Target, an ArsR family transcriptional regulator from Methanomicrobia: MEPSVKRTKIINDAADMVPLLQVFNSRLHSQVFDEVSAGWKTKEELDTITGKDTTKSLEALRQGGLVESRWRMPEPGQQPVLEYRTSYSEVRASFQCTMKEMSELIMISFSMDEGLRKLAEDIEAEVEKGNASLINLARVFERSPMFLKAIAKRSGRIAVKGQRLEIVRDRP

Starting nanobody, numbered sequentially along its chain: DVQLVESGGGLVQPGGSLRLSCAASESILDIAVLAWYRQGPGEQRELVAVIIRDRLAFYADSVKGRFTISRDNAKNMVYLLMSNLRPEDTAVYYCNRFLGRPWGQGTQVTVSS

Predicted structure:
């Protein structure tokens, strides 16, 4: 059985590009991506290959929806470990935005200056007050819904839920 | 600061082709996002093409399908291959890090009928 079925990630919202673009934020992220594209790897194997702690790189791949994990079959008496591989063989993106919005998307994905960090904190504060709809937040901040969603995706502290933003609950 | 020097511009007829080059003073291997911009007569500088690593490229709608951005990390070069040129492509073209400074002198492309 040699199926030609492709494993395709579909992106229909420009803001969902942010986690994917962050994979290419650093050479380490790109190196980890290449390794898990070549086959299943544990974090320990990735650390050895790259010579660096790959925890943040695996998180970036996970946020982009680009990795899956499974337990590696252990030898008797050994602890199981997680191993990682790319979830998809290709990405298909179909969305429309202005060139200005594209520039903002790339800026948010690769560079967050002090002004953008302050803005992200202000957005988080508004959501904590209960002002969570994207339409209202767009009016308050004078920014497009796409921009606000991109900031939320970049921050990791704000989740996009349909037409609303929500604060991410505590992490484990 | 990395210095980026543009070259390869010139006078070309509509429908013609040019390849712009951008030579970097330092390694570009660790620069994730590189871009070409242009500024036409009396206009603001606008983003034309972006390349992210060796993986992704984005283009302004006005040049999509006609222009190709590429990079050669080993030679520290960024390129813009322009084909099917139109008079509205007339501009000074600049290469830089995405949102980077300072700007180089650019290279003039003139498409005249």

All structures and outcomes here are computed predictions, and no binding was measured.

## Step 1: Position 58

What does F58->Y do in the binder's CDR2?

Prediction: The modelled interface deteriorates sharply. F58 rests against target M102, and with one added hydroxyl the binder has no reliable placement, leaving no new contacts to explain why.

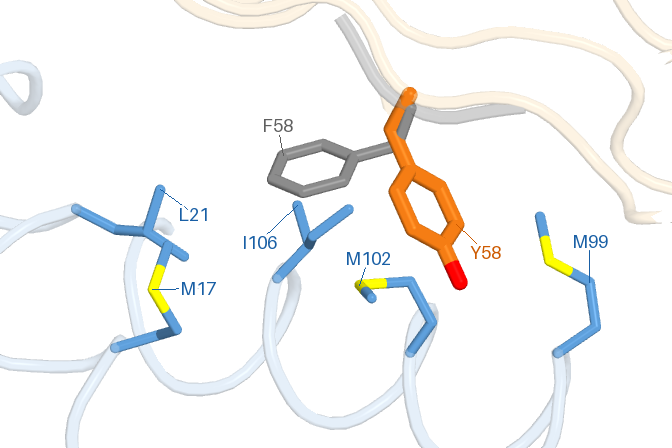
F58->Y overlaid on the parent pose near target M99 and M102, with the old side chain gray, the new one orange and target residues blue. Here and below, any dashes link polar atoms that lie close in one sampled model; the discussion ignores those that don't recur across predictions.

## Step 2: Positions 29, 58 and 98

How does the binder fare with L29->R, F58->L and F98->Y, one change per CDR?

Prediction: It scores far below the parent sequence. L29 touches target R27, F58 meets target M102, and F98 covers target S103, I106 and M107. The variant's pose is uncertain, and no single change can be blamed.

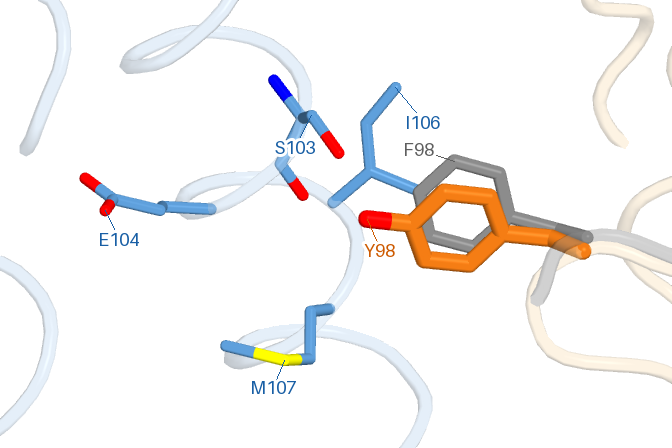
F98->Y overlaid on the parent pose near target S103, I106 and M107.

## Step 3: Position 55

What follows from R55->Y in CDR2?

Prediction: Predicted binding is weaker. R55 lies against target F24 and forms a salt bridge with target D34. Tyrosine lacks that positive charge, which may matter here, but the variant cannot be placed reliably.

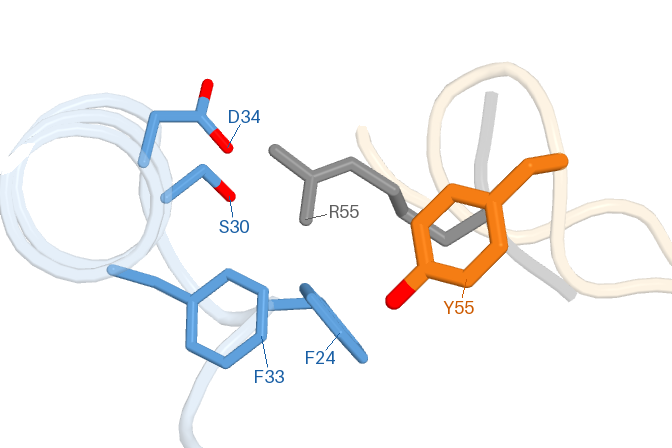
R55->Y overlaid on the parent pose near target F24 and D34.

## Step 4: Position 29

What is the effect of L29->P in CDR1?

Prediction: It is predicted to impair binding. L29 contacts target R27, while the variant has no dependable pose. Proline restricts the backbone and may distort the loop.

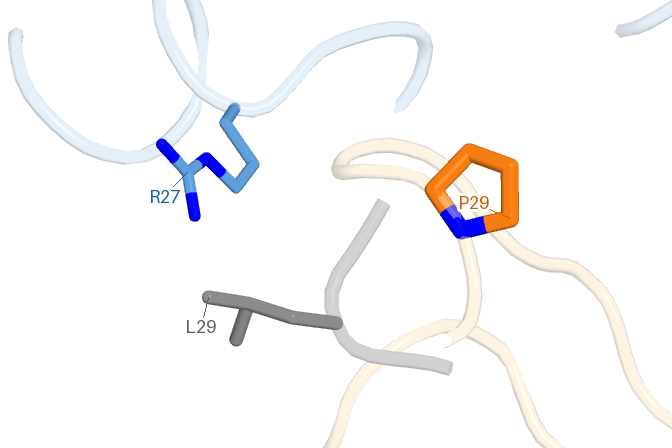
L29->P overlaid on the parent pose beside target R27.

## Step 5: Position 56

How does L56->F in CDR2 compare with the parent sequence?

Prediction: The modelled interface improves. L56 touches target F24, whereas F56 also reaches target L20 and L21. The larger ring probably fills this hydrophobic patch better. L56->F is carried forward.

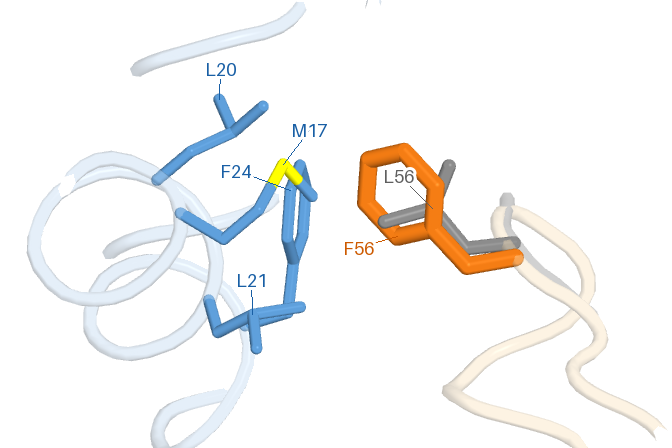
L56->F among target L20, L21 and F24.

## Step 6: Position 33

What happens with V33->L in CDR1?

Prediction: Predicted binding is much weaker. V33 sits against I106 and F110 on a target helix, and the variant finds no clear pose. Leucine is also hydrophobic, so its extra length may be the problem.

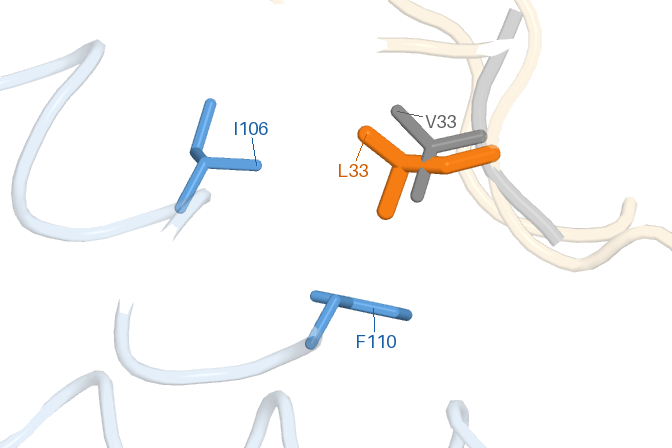
V33->L beside target I106 and F110.

## Step 7: Position 58

With F56 in the binder, what does F58->Y do?

Prediction: The modelled interface improves greatly. Y58 keeps the contact with target M102, adds target F95, C97 and M99, and hydrogen-bonds to the C97 backbone. Binder F56 shifts from target L20 and L21 to M17, while binder I52 gains target L21 and F24 and loses F110.

Only L56->F separates this variant from that of step 1, so the value of tyrosine depends on its neighbour, perhaps because F56 helps position it. F58->Y joins the parent sequence.

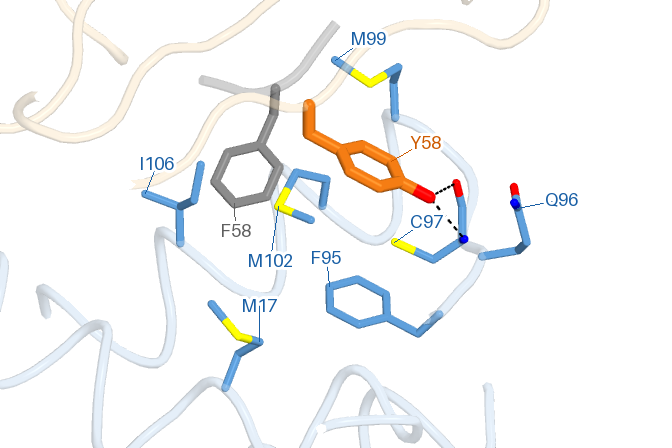
F58->Y among target F95, C97, M99 and M102.

## Step 8: Positions 54, 56 and 58

How do D54->N, F56->I and Y58->F act together in CDR2?

Prediction: They are predicted to impair binding severely. D54 has no stable target contact, but F56 touches target M17, F95 and M102, and Y58 bonds to target C97. Losing a ring and a hydroxyl could explain the variant's uncertain pose, though the effects cannot be separated.

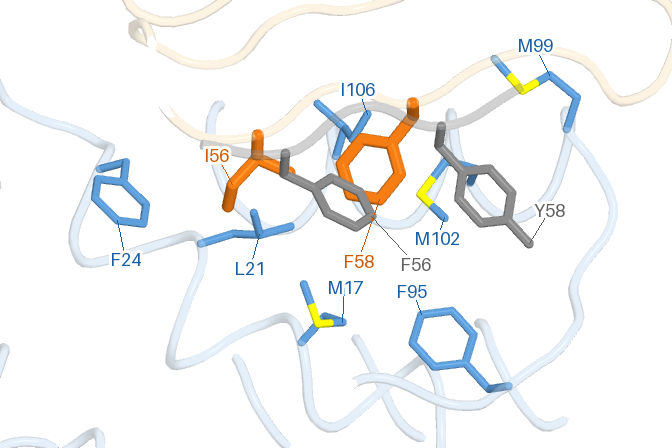
Y58->F and F56->I near target M17, F95 and M102.

## Step 9: Position 55

What does R55->Y do alongside binder F56 and Y58?

Prediction: The variant scores far below the parent sequence. As in step 3, it gives up the salt bridge to target D34, and no trustworthy pose emerges.

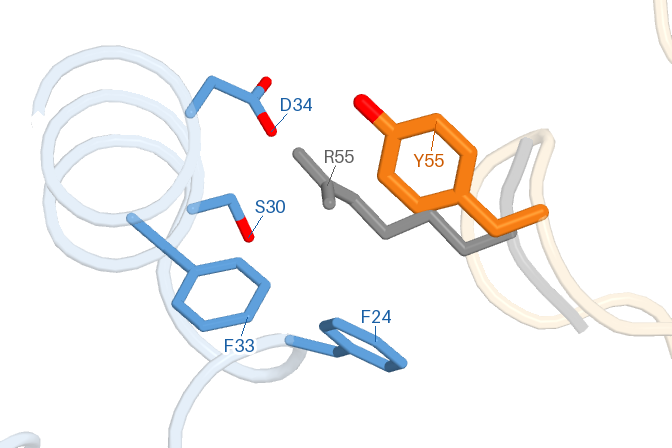
R55->Y overlaid on the parent pose near target F24, S30 and D34.

## Step 10: Position 29

Does L29->D in CDR1 make a difference?

Prediction: Predicted binding is essentially unchanged. L29 leans on target R27, while D29 only grazes it and forms no salt bridge despite the opposite charge. The leucine contact seems dispensable, but the parent sequence keeps L29.

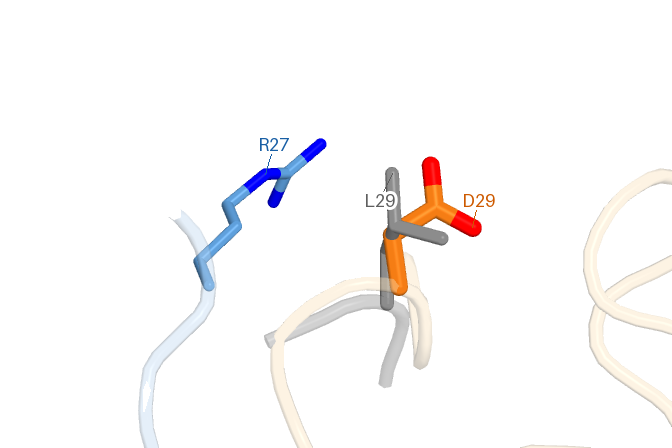
L29->D beside target R27.

## Step 11: Position 55

How does the binder respond to R55->E?

Prediction: The modelled interface deteriorates markedly. The arginine paired with target D34 becomes an acid, and the binder's placement becomes unreliable. Repulsion between the negative charges is a plausible cause.

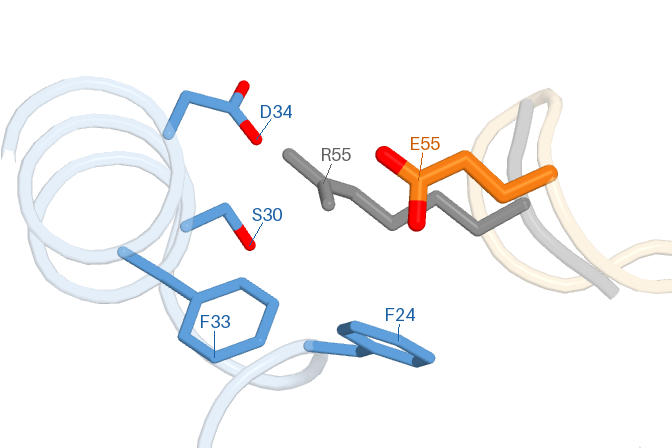
R55->E overlaid on the parent pose near target F24 and D34.

## Step 12: Positions 54, 55 and 99

What comes of D54->N and R55->Y in CDR2 with L99->Q in CDR3?

Prediction: Predicted binding is stronger. In place of the salt bridge, Y55 nestles against target F24, S30, F33 and D34, hydrogen-bonding to D34 and the S30 backbone. Its own backbone bonds to that of target V91, in a strand. Binder F56 trades target F95 for V91 and R92, and binder A32 gains target N25.

N54, like D54, has no stable contact, and Q99 touches target M107 as L99 does. Since R55->Y alone fares badly, one or both companions must matter, but their contacts do not show how. All three changes are carried forward.

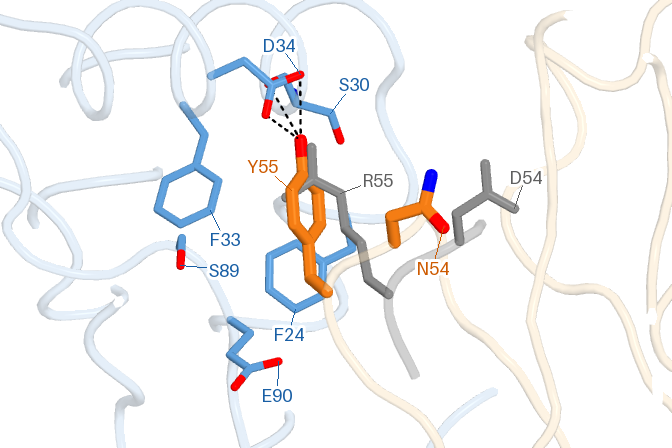
R55->Y and D54->N near target F24, S30, F33 and D34.

## Step 13: Position 50

What does V50->I do in CDR2?

Prediction: It scores about level with the parent sequence. V50 brushes target M99 and M102. I50 adds only a glancing contact with target I106, while binder I52 loses target L21. V50 stays.

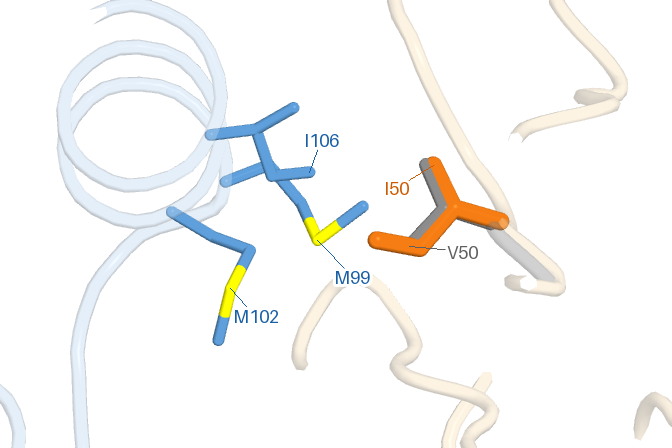
V50->I near target M99, M102 and I106.

## Step 14: Position 32

How does A32->L in CDR1 fare?

Prediction: It is predicted to impair binding greatly. A32 fits against target N25 and F110, where leucine is probably too bulky. The variant has no convincing pose.

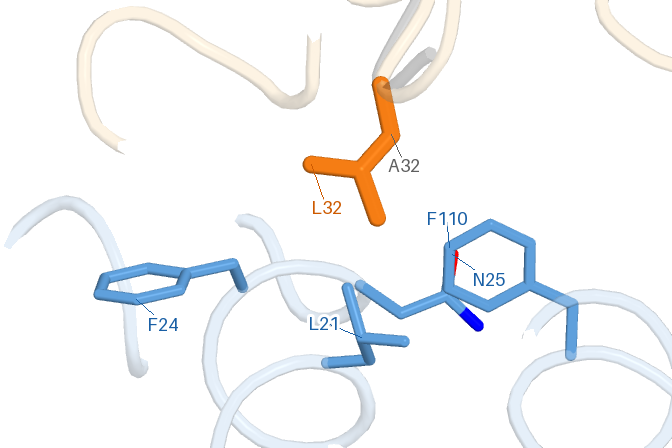
A32->L near target F24, N25 and F110.

## Step 15: Positions 29, 55 and 98

What results from L29->Y, Y55->K and F98->L in the binder?

Prediction: Predicted binding is far weaker. K55 touches target F24 and restores a salt bridge to D34, but loses the hydrogen bonds and broader packing of Y55. Y29 only skims target R27, and L98 retains target S103 and I106. Binder Q99 gains a hydrogen bond to target S103, while binder A32, I52 and F56 lose contacts. Position 55 is the likeliest cause, though it is not isolated.

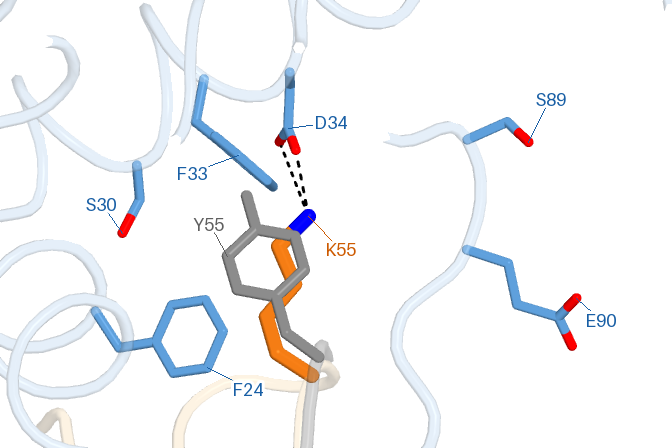
Y55->K near target F24, S30, F33 and D34.

## Step 16: Positions 55, 58 and 59

What do Y55->W, Y58->D and Y59->R do in CDR2?

Prediction: The modelled interface deteriorates badly. Y55 and Y58 both pack and hydrogen-bond, whereas Y59 hardly reaches target M99. Tryptophan lacks the hydroxyl, and aspartate brings charge to a largely nonpolar patch. Either could contribute, but the pose is unresolved.

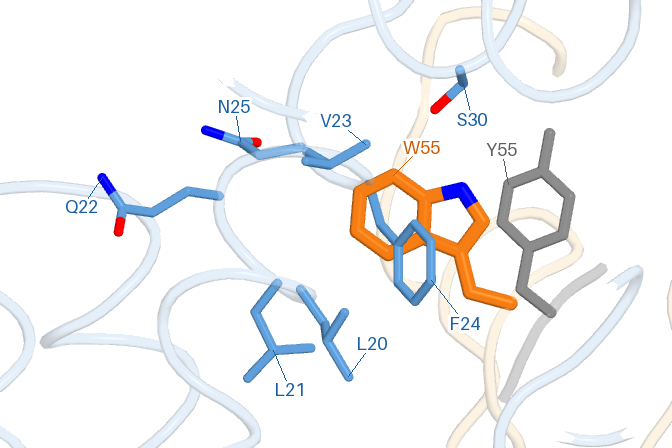
Y55->W overlaid on the parent pose near target F24, N25 and S30.

## Step 17: Position 58

What is the effect of Y58->F alone in the binder?

Prediction: It scores far below the parent sequence. Y58 contacts target A93, C97, M99 and M102, while F58 keeps only M102 and cannot hydrogen-bond to C97. Binder Y55 also loses its backbone bond to target V91, suggesting that the Y58 hydroxyl helps seat the whole loop.

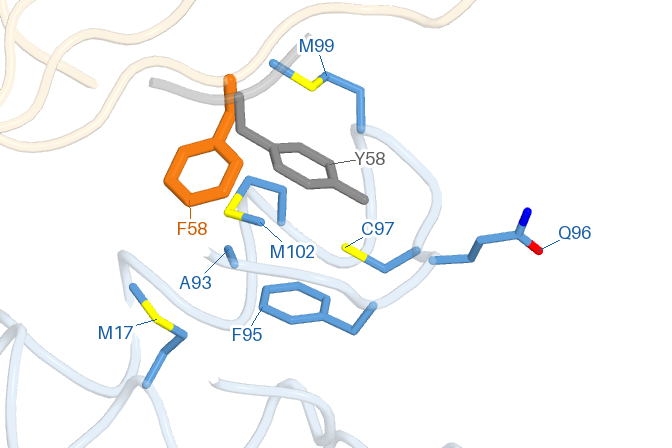
Y58->F among target A93, C97, M99 and M102.

## What the target wants

The best design overall carries D54->N, R55->Y, L56->F, F58->Y and L99->Q. It scores far above the start, with a confidently modelled interface.

Its sequence: DVQLVESGGGLVQPGGSLRLSCAASESILDIAVLAWYRQGPGEQRELVAVIIRNYFAYYADSVKGRFTISRDNAKNMVYLLMSNLRPEDTAVYYCNRFQGRPWGQGTQVTVSS

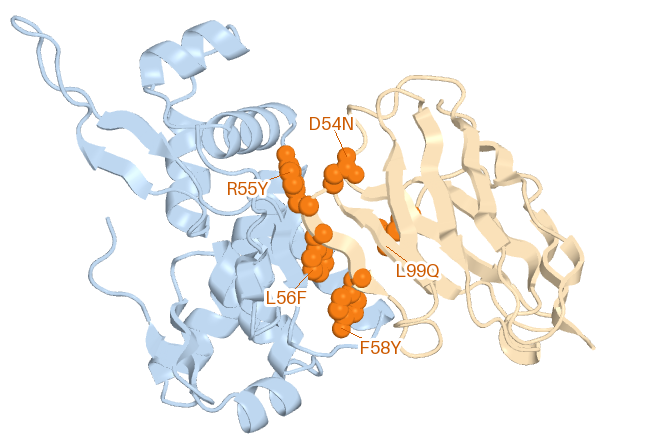
The final complex, with the target pale blue, the binder pale orange and side chains that differ from the start as orange spheres.

The predictions favor an aromatic CDR2: Y55 packing and hydrogen-bonding at target S30 and D34, F56 against target M17, M102 and the V91 to A93 strand, and Y58 bonding to the target C97 backbone. Context matters, as Y58 helps only once F56 is present, and Y55 only when introduced with N54 and Q99.

Around this core, the favored binder keeps small A32 and V33 against target F110, acidic D30 paired with target R27, R53 bonded to the target F24 and N25 backbone, and hydrophobic I52 and F98 on target I106. Binder positions 29 and 50 tolerate aspartate and isoleucine, respectively, without gain. The predictions disfavor leucine at 32 or 33, proline at 29, glutamate at 55, and removing the Y58 hydroxyl once the aromatic core is in place.